Editing a minibinder against a Chloroflexota response regulator

The target is a response regulator transcription factor from Chloroflexota, possibly a single domain of it.

Target sequence: MVIRLIIAEDHQIVREGLRLFLNAQPDMKVVAEAENGKQALEAVQRYKPDVLLLDLLMPEMDGLAVLRALPQTAPETHVLVLTSANEDRLVLPAVRAGATGYVLKNISSAELAEAVRKVARGEPVLHPEITRMLMREVRQGPGAVAGEAFTQRELEVLSLLAHRLTNREIAAELGVSETTVKTHVRNILRKLGVSTRAEAARYAREQGLG

Starting binder: SSIAEKILEYIEKRVKNPSQKKRYEKLKAEINSEDPLEFYEKLAELFVDILEEQGKLSKEEQEVLKSLILQLMKLMQ

Computed backbone of the complex, before any changes:
């Protein structure tokens, strides 16, 4: 059985190279190519491939929009994202949007071909760093961005900062001392890498915590 | 030696027409270019052209091709 692939990549020579590599595999066939998200969606609907190989790193490719649209329009097509480690902030959104696999670009060619095969069967393919990020999110919730996770109490304080409560009001709400709240605020500022309470409150509102 | 040197050695042995030979010589002179993205793009274009002429790729050629394409993707960030 031949795995039918679409490549979504906006840079021509990268796209051509990927096509040549994937077509060299005896069990694979690139059936279409796309240079942007619109073309990718159109090609997936027309060709109904087994796997969409999607590069999220391109500034002119709205890859997350493609991922969000596919469950409604092509639920049997699996997505394998190929990306660099430097795009950590896109990794979790891509997996949450329904990517079946997510691999780093330092993967060997044997590993890339095997990732395609696994994804074609619907098997998850996740780099270990992505697995750790997902496990951290399950245990701690969203919003841990500065490389150090927020504690549960810190998340509660951060949410209340978004609602513009004073430290006294936060202390009353949580049943703790104002000194305890000040300590949590200080730790929040350090973990976010910001200098002021207002910056933390703005961050919380932007993340939908308030 | 670098992946670029390895690919250039491969190309040297397989270049068959004057256009490809001219491209090869220019790339050889530019291996230490101040614009590595442009260099690797041109290198990839010539390498892919030669590989497509052959039809079938060896396992080694597949590894080199993948490495070159992923190097390009890294440089384009």
């Amino acid at each position: 059985m031949v795995i039918r692939l679409i490549i979504a990549e906006d840079h021509q020579i990268v796209r051509e190279g990927l096509r040549l590599f994937l077509n060299a595999q005896p069990d694979m066939k690139v059936v279409a190519e796309a240079e942007n998200g619109k073309q990718a969606l159109e090609a997936v609907q027309r060709y109904k491939p087994d796997v969409l190989l999607l590069d999220l790193l391109m500034p002119e490719m709205d890859g997350l929009a493609v991922l969000r649209a596919l469950p409604q329009t092509a639920p049997e097509t699996h997505v394998l994202v190929l990306t660099s480690a430097n795009e950590d902030r896109l990794v979790l959104p891509a997996v949450r949007a329904g990517a079946t696999g997510y691999v780093l670009k330092n993967i060997s060619s044997a590993e890339l071909a095997e990732a395609v095969r696994k994804v074609a069967r619907g098997e998850p393919v996740l780099h270990p760093e992505i697995t750790r990020m997902l496990m951290r999110e399950v245990r701690q919730g969203p919003g841990a961005v500065a490389g150090e996770a927020f504690t549960q109490r810190e998340l509660e304080v951060l949410s209340l900062l978004a609602h513009r409560l004073t430290n006294r009001e936060i202390a009353a709400e949580l049943g703790v001392s104002e000194t305890t709240v000040k300590t949590h605020v200080r730790n929040i500022l350090r973990k976010l890498g910001v200098s002021t309470r207002a910056e933390a409150a703005r961050y919380a509102r932007e993340q939908g915590l308030g | 030696s670098s992946i670029a040197e390895k690919i250039l050695e491969y190309i040297e042995k397989r270049v068959k027409n004057p256009s490809q030979k001219k491209r090869y010589e220019k790339l050889k002179a530019e291996i230490n270019s101040e614009d590595p993205l442009e260099f690797y793009e041109k290198l990839a274009e010539l390498f892919v052209d030669i590989l497509e002429e052959q039809g079938k790729l060896s396992k080694e050629e597949q590894e080199v091709l993948k490495s070159l394409i992923l190097q390009l993707m890294k440089l384009m960030q």

Every structure and binding effect here is a computed estimate, not a measurement.

The first mutant carries p.Leu51Arg, which greatly weakens the predicted association relative to the starting design, our incumbent. Binder Leu51, in helix 3, rests against target Leu20. The mutant cannot be placed reliably, so we can only infer that charged arginine is a poor partner for that leucine.

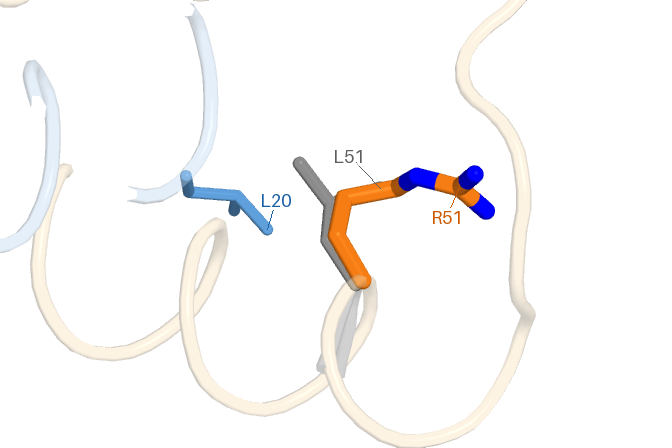
The p.Leu51Arg edit beside target Leu20, with the old side chain gray, the new one orange and target residues blue. These views use one predicted model apiece and draw its polar contacts as dashes; the text counts only contacts that most of the models share.

After p.Ile69Thr, modelled binding moves sharply downward from the incumbent. Ile69, in binder helix 4, lies against target Val14, Gly17 and Leu18. Glycine's lack of a side chain leaves room on a helix, which the smaller, more polar threonine probably fills badly. No trustworthy complex emerges.

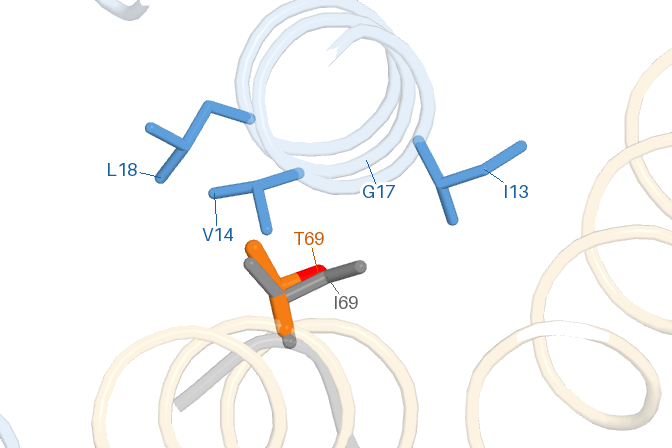
The p.Ile69Thr edit with target Ile13, Val14, Gly17 and Leu18.

Next come p.Leu65Phe and p.Met73Arg together, and predicted binding drops steeply. In helix 4, binder Leu65 touches target Leu20 and Phe21, while Met73 meets target Val14, Asp55 and Leu82 and makes a backbone hydrogen bond to Lys105. Added bulk or buried charge could be responsible, but the pairing and an uncertain pose leave this open.

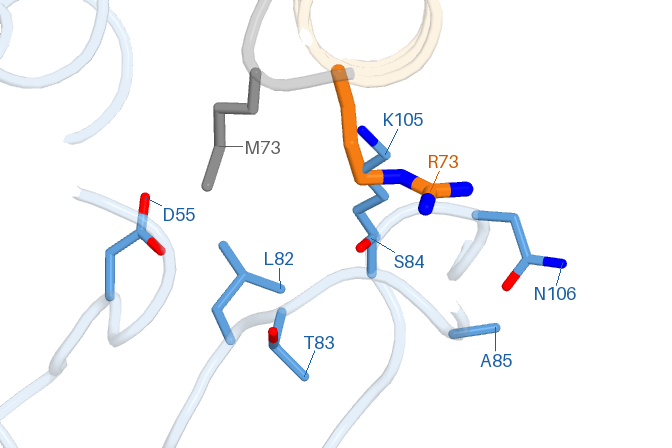
The p.Met73Arg edit, laid onto the earlier pose, with target residues including Asp55, Leu82 and Lys105.

Relative to the incumbent, p.Glu52Leu leaves the predicted association about the same. Binder Glu52, in helix 3, forms a salt bridge with target Arg19 and touches Leu20. Leucine keeps only the latter contact, and binder Leu70 loses target Leu82. The bridge appears dispensable, but the edit is not kept.

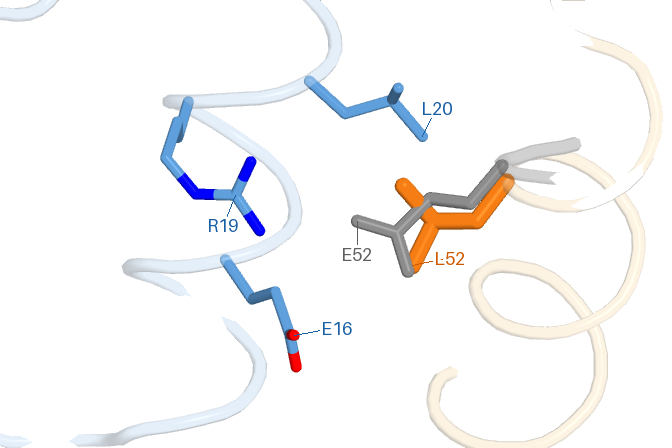
The p.Glu52Leu edit with target Glu16, Arg19 and Leu20.

With p.Gln62Glu and p.Leu72Tyr, both in helix 4, computed binding moves far downward. Binder Gln62 rests on target Phe21 and Ala24 and hydrogen-bonds to Gln25, while binder Leu72 meets target Val14. Glutamate cannot donate hydrogen bonds as glutamine does, and tyrosine needs more room than leucine. Either might explain why the model finds no convincing arrangement.

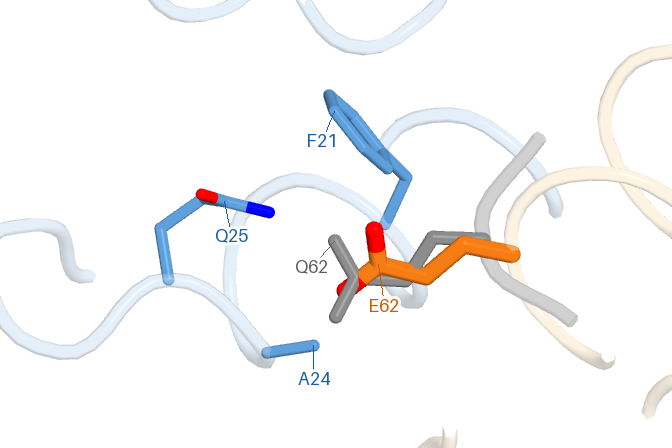
The p.Gln62Glu edit with target Phe21, Ala24 and Gln25.

We try p.Leu51Val with p.Met76Thr, and binding falls heavily, per the model. Binder Leu51 reaches target Leu20, and Met76, late in helix 4, covers target His11 and Val14. Both replacements are shorter and branch near the backbone, which may cost reach and helix stability. The pose is unreliable, and neither edit can be singled out.

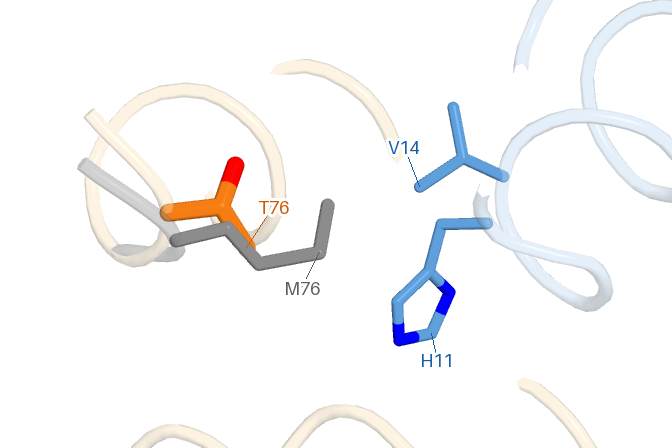
The p.Met76Thr edit, laid onto the earlier pose, with target His11 and Val14.

The pair p.Leu57Ile and p.Gln77Lys hardly alters the predicted association. In the binder loop before helix 4, Ile57 keeps leucine's contacts with target Leu20 and Ala24. At the binder's tip, Lys77 gives up glutamine's hydrogen bond to target Ser84 and only grazes target Leu57, Ser84 and Glu87. Binder Leu70 and Met73 also lose target Leu82 and Asp55, respectively. These contacts seem to matter little, and the incumbent stays.

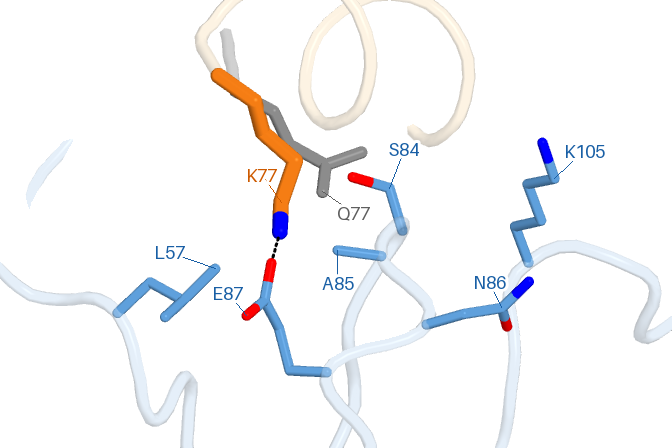
The p.Gln77Lys edit with target residues including Leu57, Ser84 and Glu87.

After p.Leu70Gln and p.Leu72Val, both in helix 4, modelled binding moves upward. Binder Leu70 lies against target Leu82 and Lys105, whereas Gln70 touches target Asn106 and hydrogen-bonds to the backbone of Asn106 and Ile107. An amide plausibly suits this loop's exposed polar groups. Binder Val72 only brushes target His11, Ile13 and Val14, where leucine sat against Val14.

Nearby, binder Lys66 gains a hydrogen bond to the target's Lys105 backbone and trades Ser108 for Leu112, while binder Ile69 and Met73 lose target Leu18 and Asp55, respectively. The credit cannot be divided, and both edits enter the new incumbent.

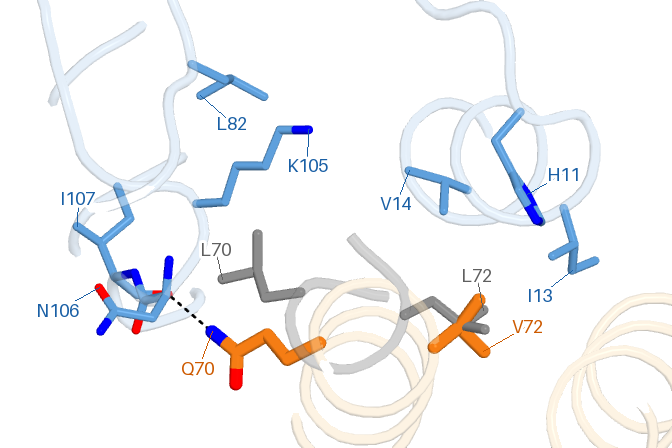
The p.Leu70Gln and p.Leu72Val edits with target residues including Val14, Leu82, Lys105, Asn106 and Ile107.

On that background we try p.Glu52Lys, and predicted binding rises. Where binder Glu52 pairs with target Arg19, Lys52 bridges to target Glu16, despite Arg19's like charge close by. Binder Val72 also settles against target Val14. Since leucine at 52 made little difference, the gain probably comes from the new bridge more than from removing glutamate. This mutant becomes the incumbent.

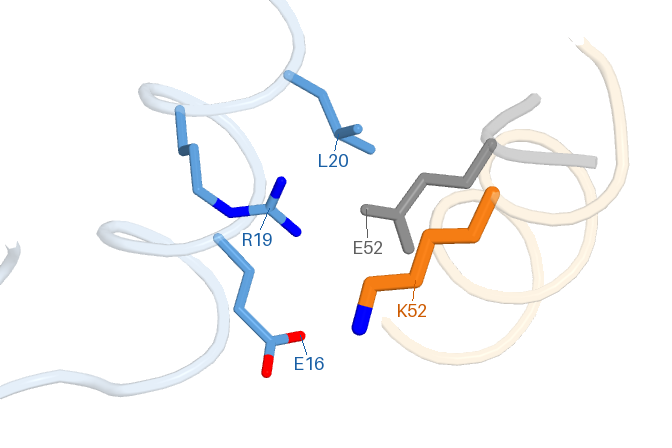
The p.Glu52Lys edit with target Glu16, Arg19 and Leu20.

Relative to this incumbent, p.Leu65Ser greatly weakens the predicted association. Binder Leu65 covers target Leu20 and Phe21, a greasy patch that small, polar serine would presumably leave exposed. The model cannot settle on a complex, so there are no new contacts to inspect.

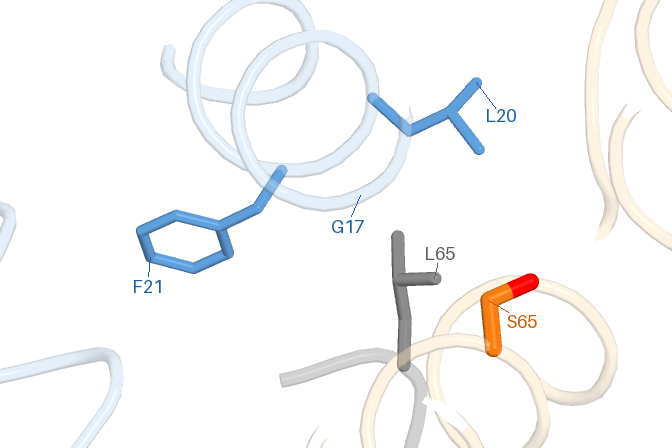
The p.Leu65Ser edit with target Gly17, Leu20 and Phe21.

With p.Glu41Arg and p.Val72Tyr, computed binding moves steeply downward. Binder Glu41, in helix 3, touches and hydrogen-bonds to target His11, but arginine merely skims Ile13. Binder Tyr72 lies on target Ile13 instead of Val14. Binder Ile69 also gains Ile13, while Lys66 and Gln70 lose their packing against target Leu112 and Asn106, respectively. Tyrosine may nudge helix 4 aside, though the lost hydrogen bond could matter as much.

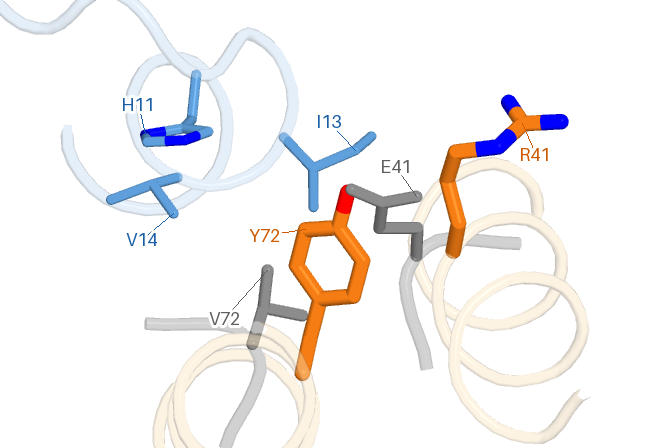
The p.Glu41Arg and p.Val72Tyr edits with target His11, Ile13 and Val14.

We try p.Lys66Glu, and binding drops sharply, per the model. Binder Lys66, in helix 4, hydrogen-bonds to the target's Ile107 backbone and rests on Ser109 and Leu112. Glutamate engages only Ser109, hydrogen-bonding to its side chain and backbone. Binder Gln62 and Leu65 lose target Phe21, and Val72 loses Val14. New contacts from binder Asp35, Leu37 and Ile69 to target Thr180, Thr183 and Ile13, respectively, suggest a shifted pose whose gains cannot replace the lost nonpolar packing.

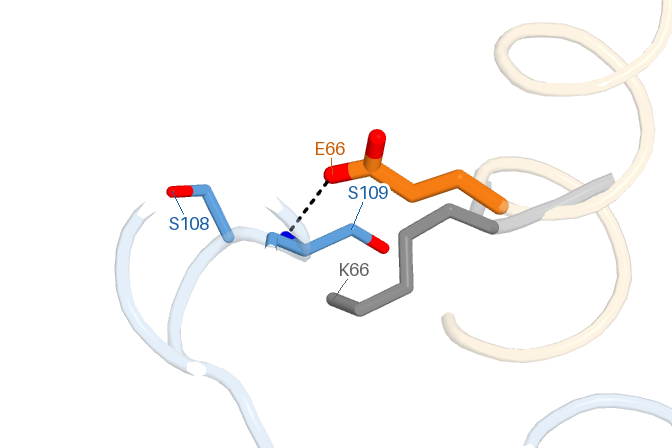
The p.Lys66Glu edit with target Ser108 and Ser109, the old binder laid onto the new pose.

Together, p.Glu45Gln and p.Val48Glu weaken the predicted association severely. Both original helix 3 residues lean on target Ile13. Putting a charge in place of valine against this nonpolar side chain looks the harsher change, but neither edit is tested alone, and no dependable pose is found.

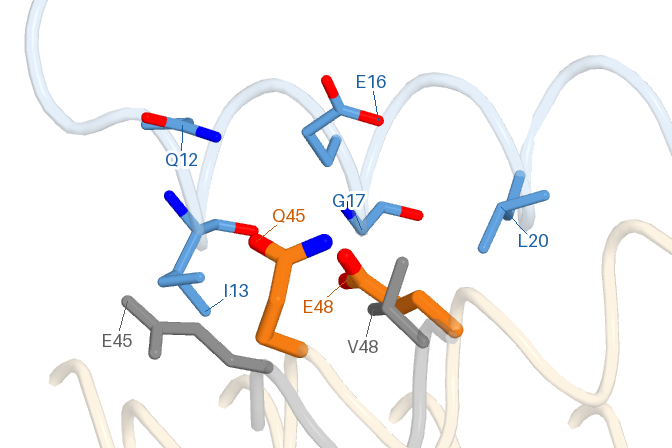
The p.Glu45Gln and p.Val48Glu edits with target Gln12, Ile13, Glu16, Gly17 and Leu20.

After p.Val72Ser, modelled binding moves far downward, and the binder's placement becomes uncertain. The incumbent's Val72 sits against target Val14. That modest contact may be important, since serine offers a hydroxyl and little nonpolar surface in its place.

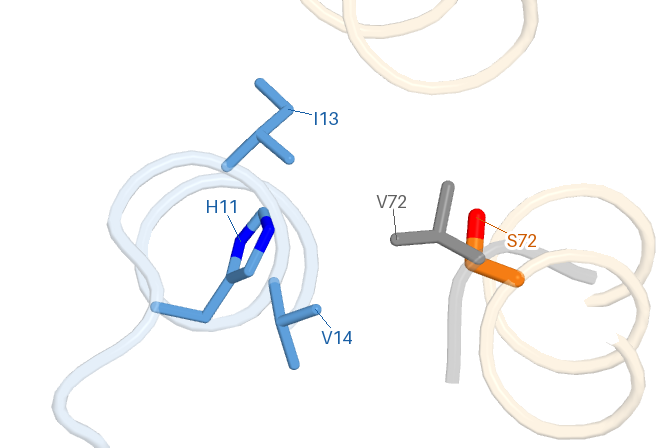
The p.Val72Ser edit, laid onto the earlier pose, with target His11, Ile13 and Val14.

We try p.Val72Glu, and predicted binding drops heavily, again without a credible complex. Glutamate is longer than serine but would bring a charge against target Val14. Taken together, the mutants suggest that binder position 72 needs an aliphatic side chain, such as valine or leucine.

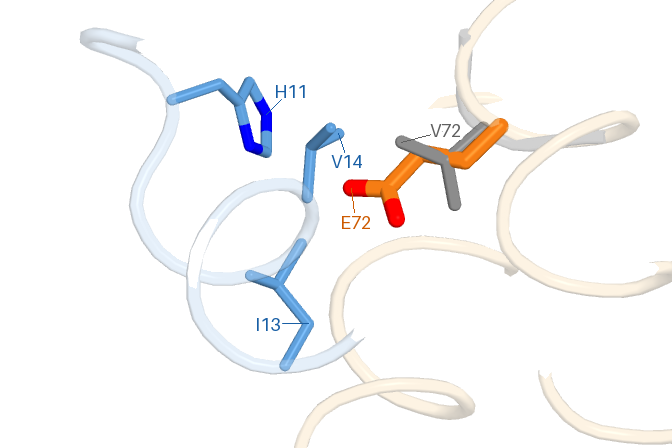
The p.Val72Glu edit, laid onto the earlier pose, with target His11, Ile13 and Val14.

Relative to the incumbent, p.Val48Ile leaves the predicted association essentially unchanged. Binder Val48 touches target Ile13, whereas isoleucine meets Glu16 and Leu20, and binder Ile69 picks up Ile13. The packing seems to be redistributed without net gain, and valine stays.

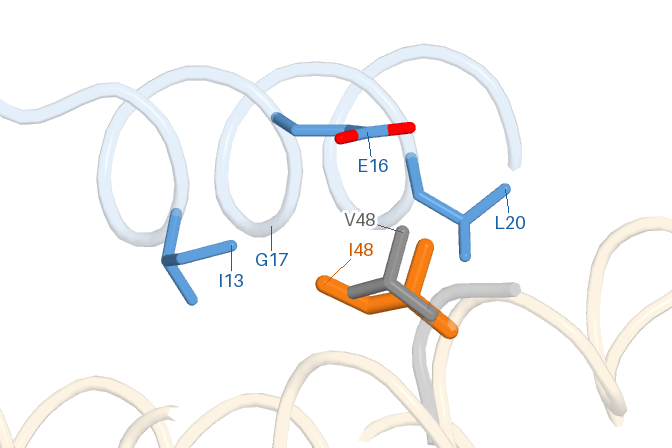
The p.Val48Ile edit with target Ile13, Glu16, Gly17 and Leu20.

After p.Lys66Phe, modelled binding moves strongly upward. Binder Phe66 gives up lysine's hydrogen bond to the target's Ile107 backbone, keeps Ser109 and Leu112, and adds Phe21 and Ser108. The ring probably fills the space between target Phe21 and Leu112, burying nonpolar surface that lysine covers only partly and glutamate leaves bare. The edit is kept.

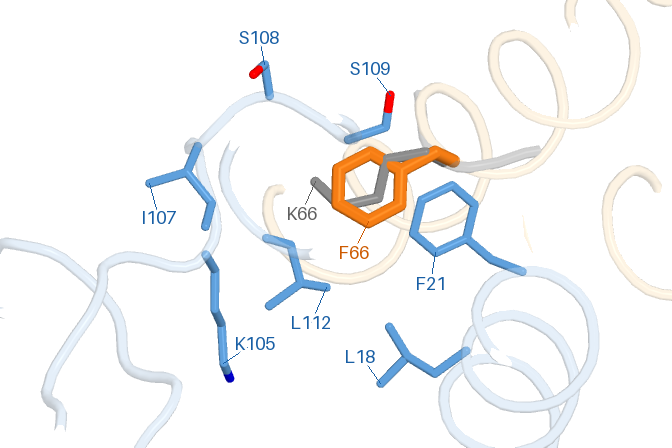
The p.Lys66Phe edit with target residues including Phe21, Ile107, Ser108, Ser109 and Leu112.

This mutant is the best overall, carrying p.Glu52Lys, p.Lys66Phe, p.Leu70Gln and p.Leu72Val. It is predicted to bind far better than the starting design, through a confidently modelled interface.

Final binder: SSIAEKILEYIEKRVKNPSQKKRYEKLKAEINSEDPLEFYEKLAELFVDILKEQGKLSKEEQEVLFSLIQQVMKLMQ

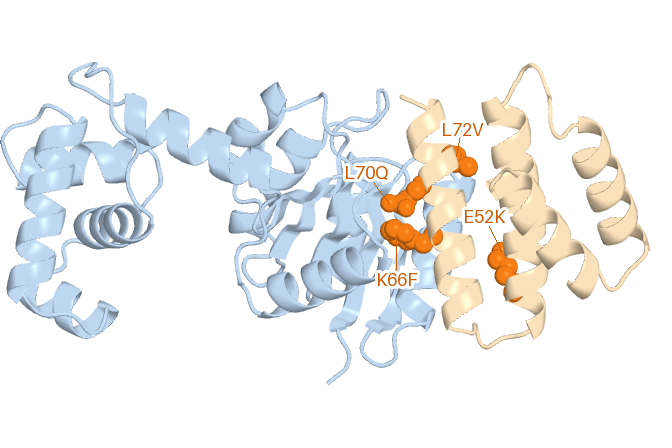
The final complex, with the target pale blue, the binder pale orange and side chains that differ from the start as orange spheres.

The predictions favor nonpolar cover along the target helix bearing Ile13, Val14, Gly17, Leu20 and Phe21. On the binder, that means valine or isoleucine at 48, leucine at 51 and 65, isoleucine at 69, an aliphatic residue at 72, and phenylalanine at 66 reaching target Phe21 and Leu112. Around this core, they favor binder Lys52 facing target Glu16 and, on evidence shared with Val72, Gln70 bonding to the backbone of the target's Lys105 to Ile107 loop.

They disfavor arginine at binder position 51, serine at 65, glutamate at 66, threonine at 69, and serine or glutamate at 72. Paired edits also counsel keeping binder Glu41, Glu45, Gln62, Met73 and Met76 and avoiding glutamate at 48, phenylalanine at 65 and tyrosine at 72, though their separate effects remain unknown.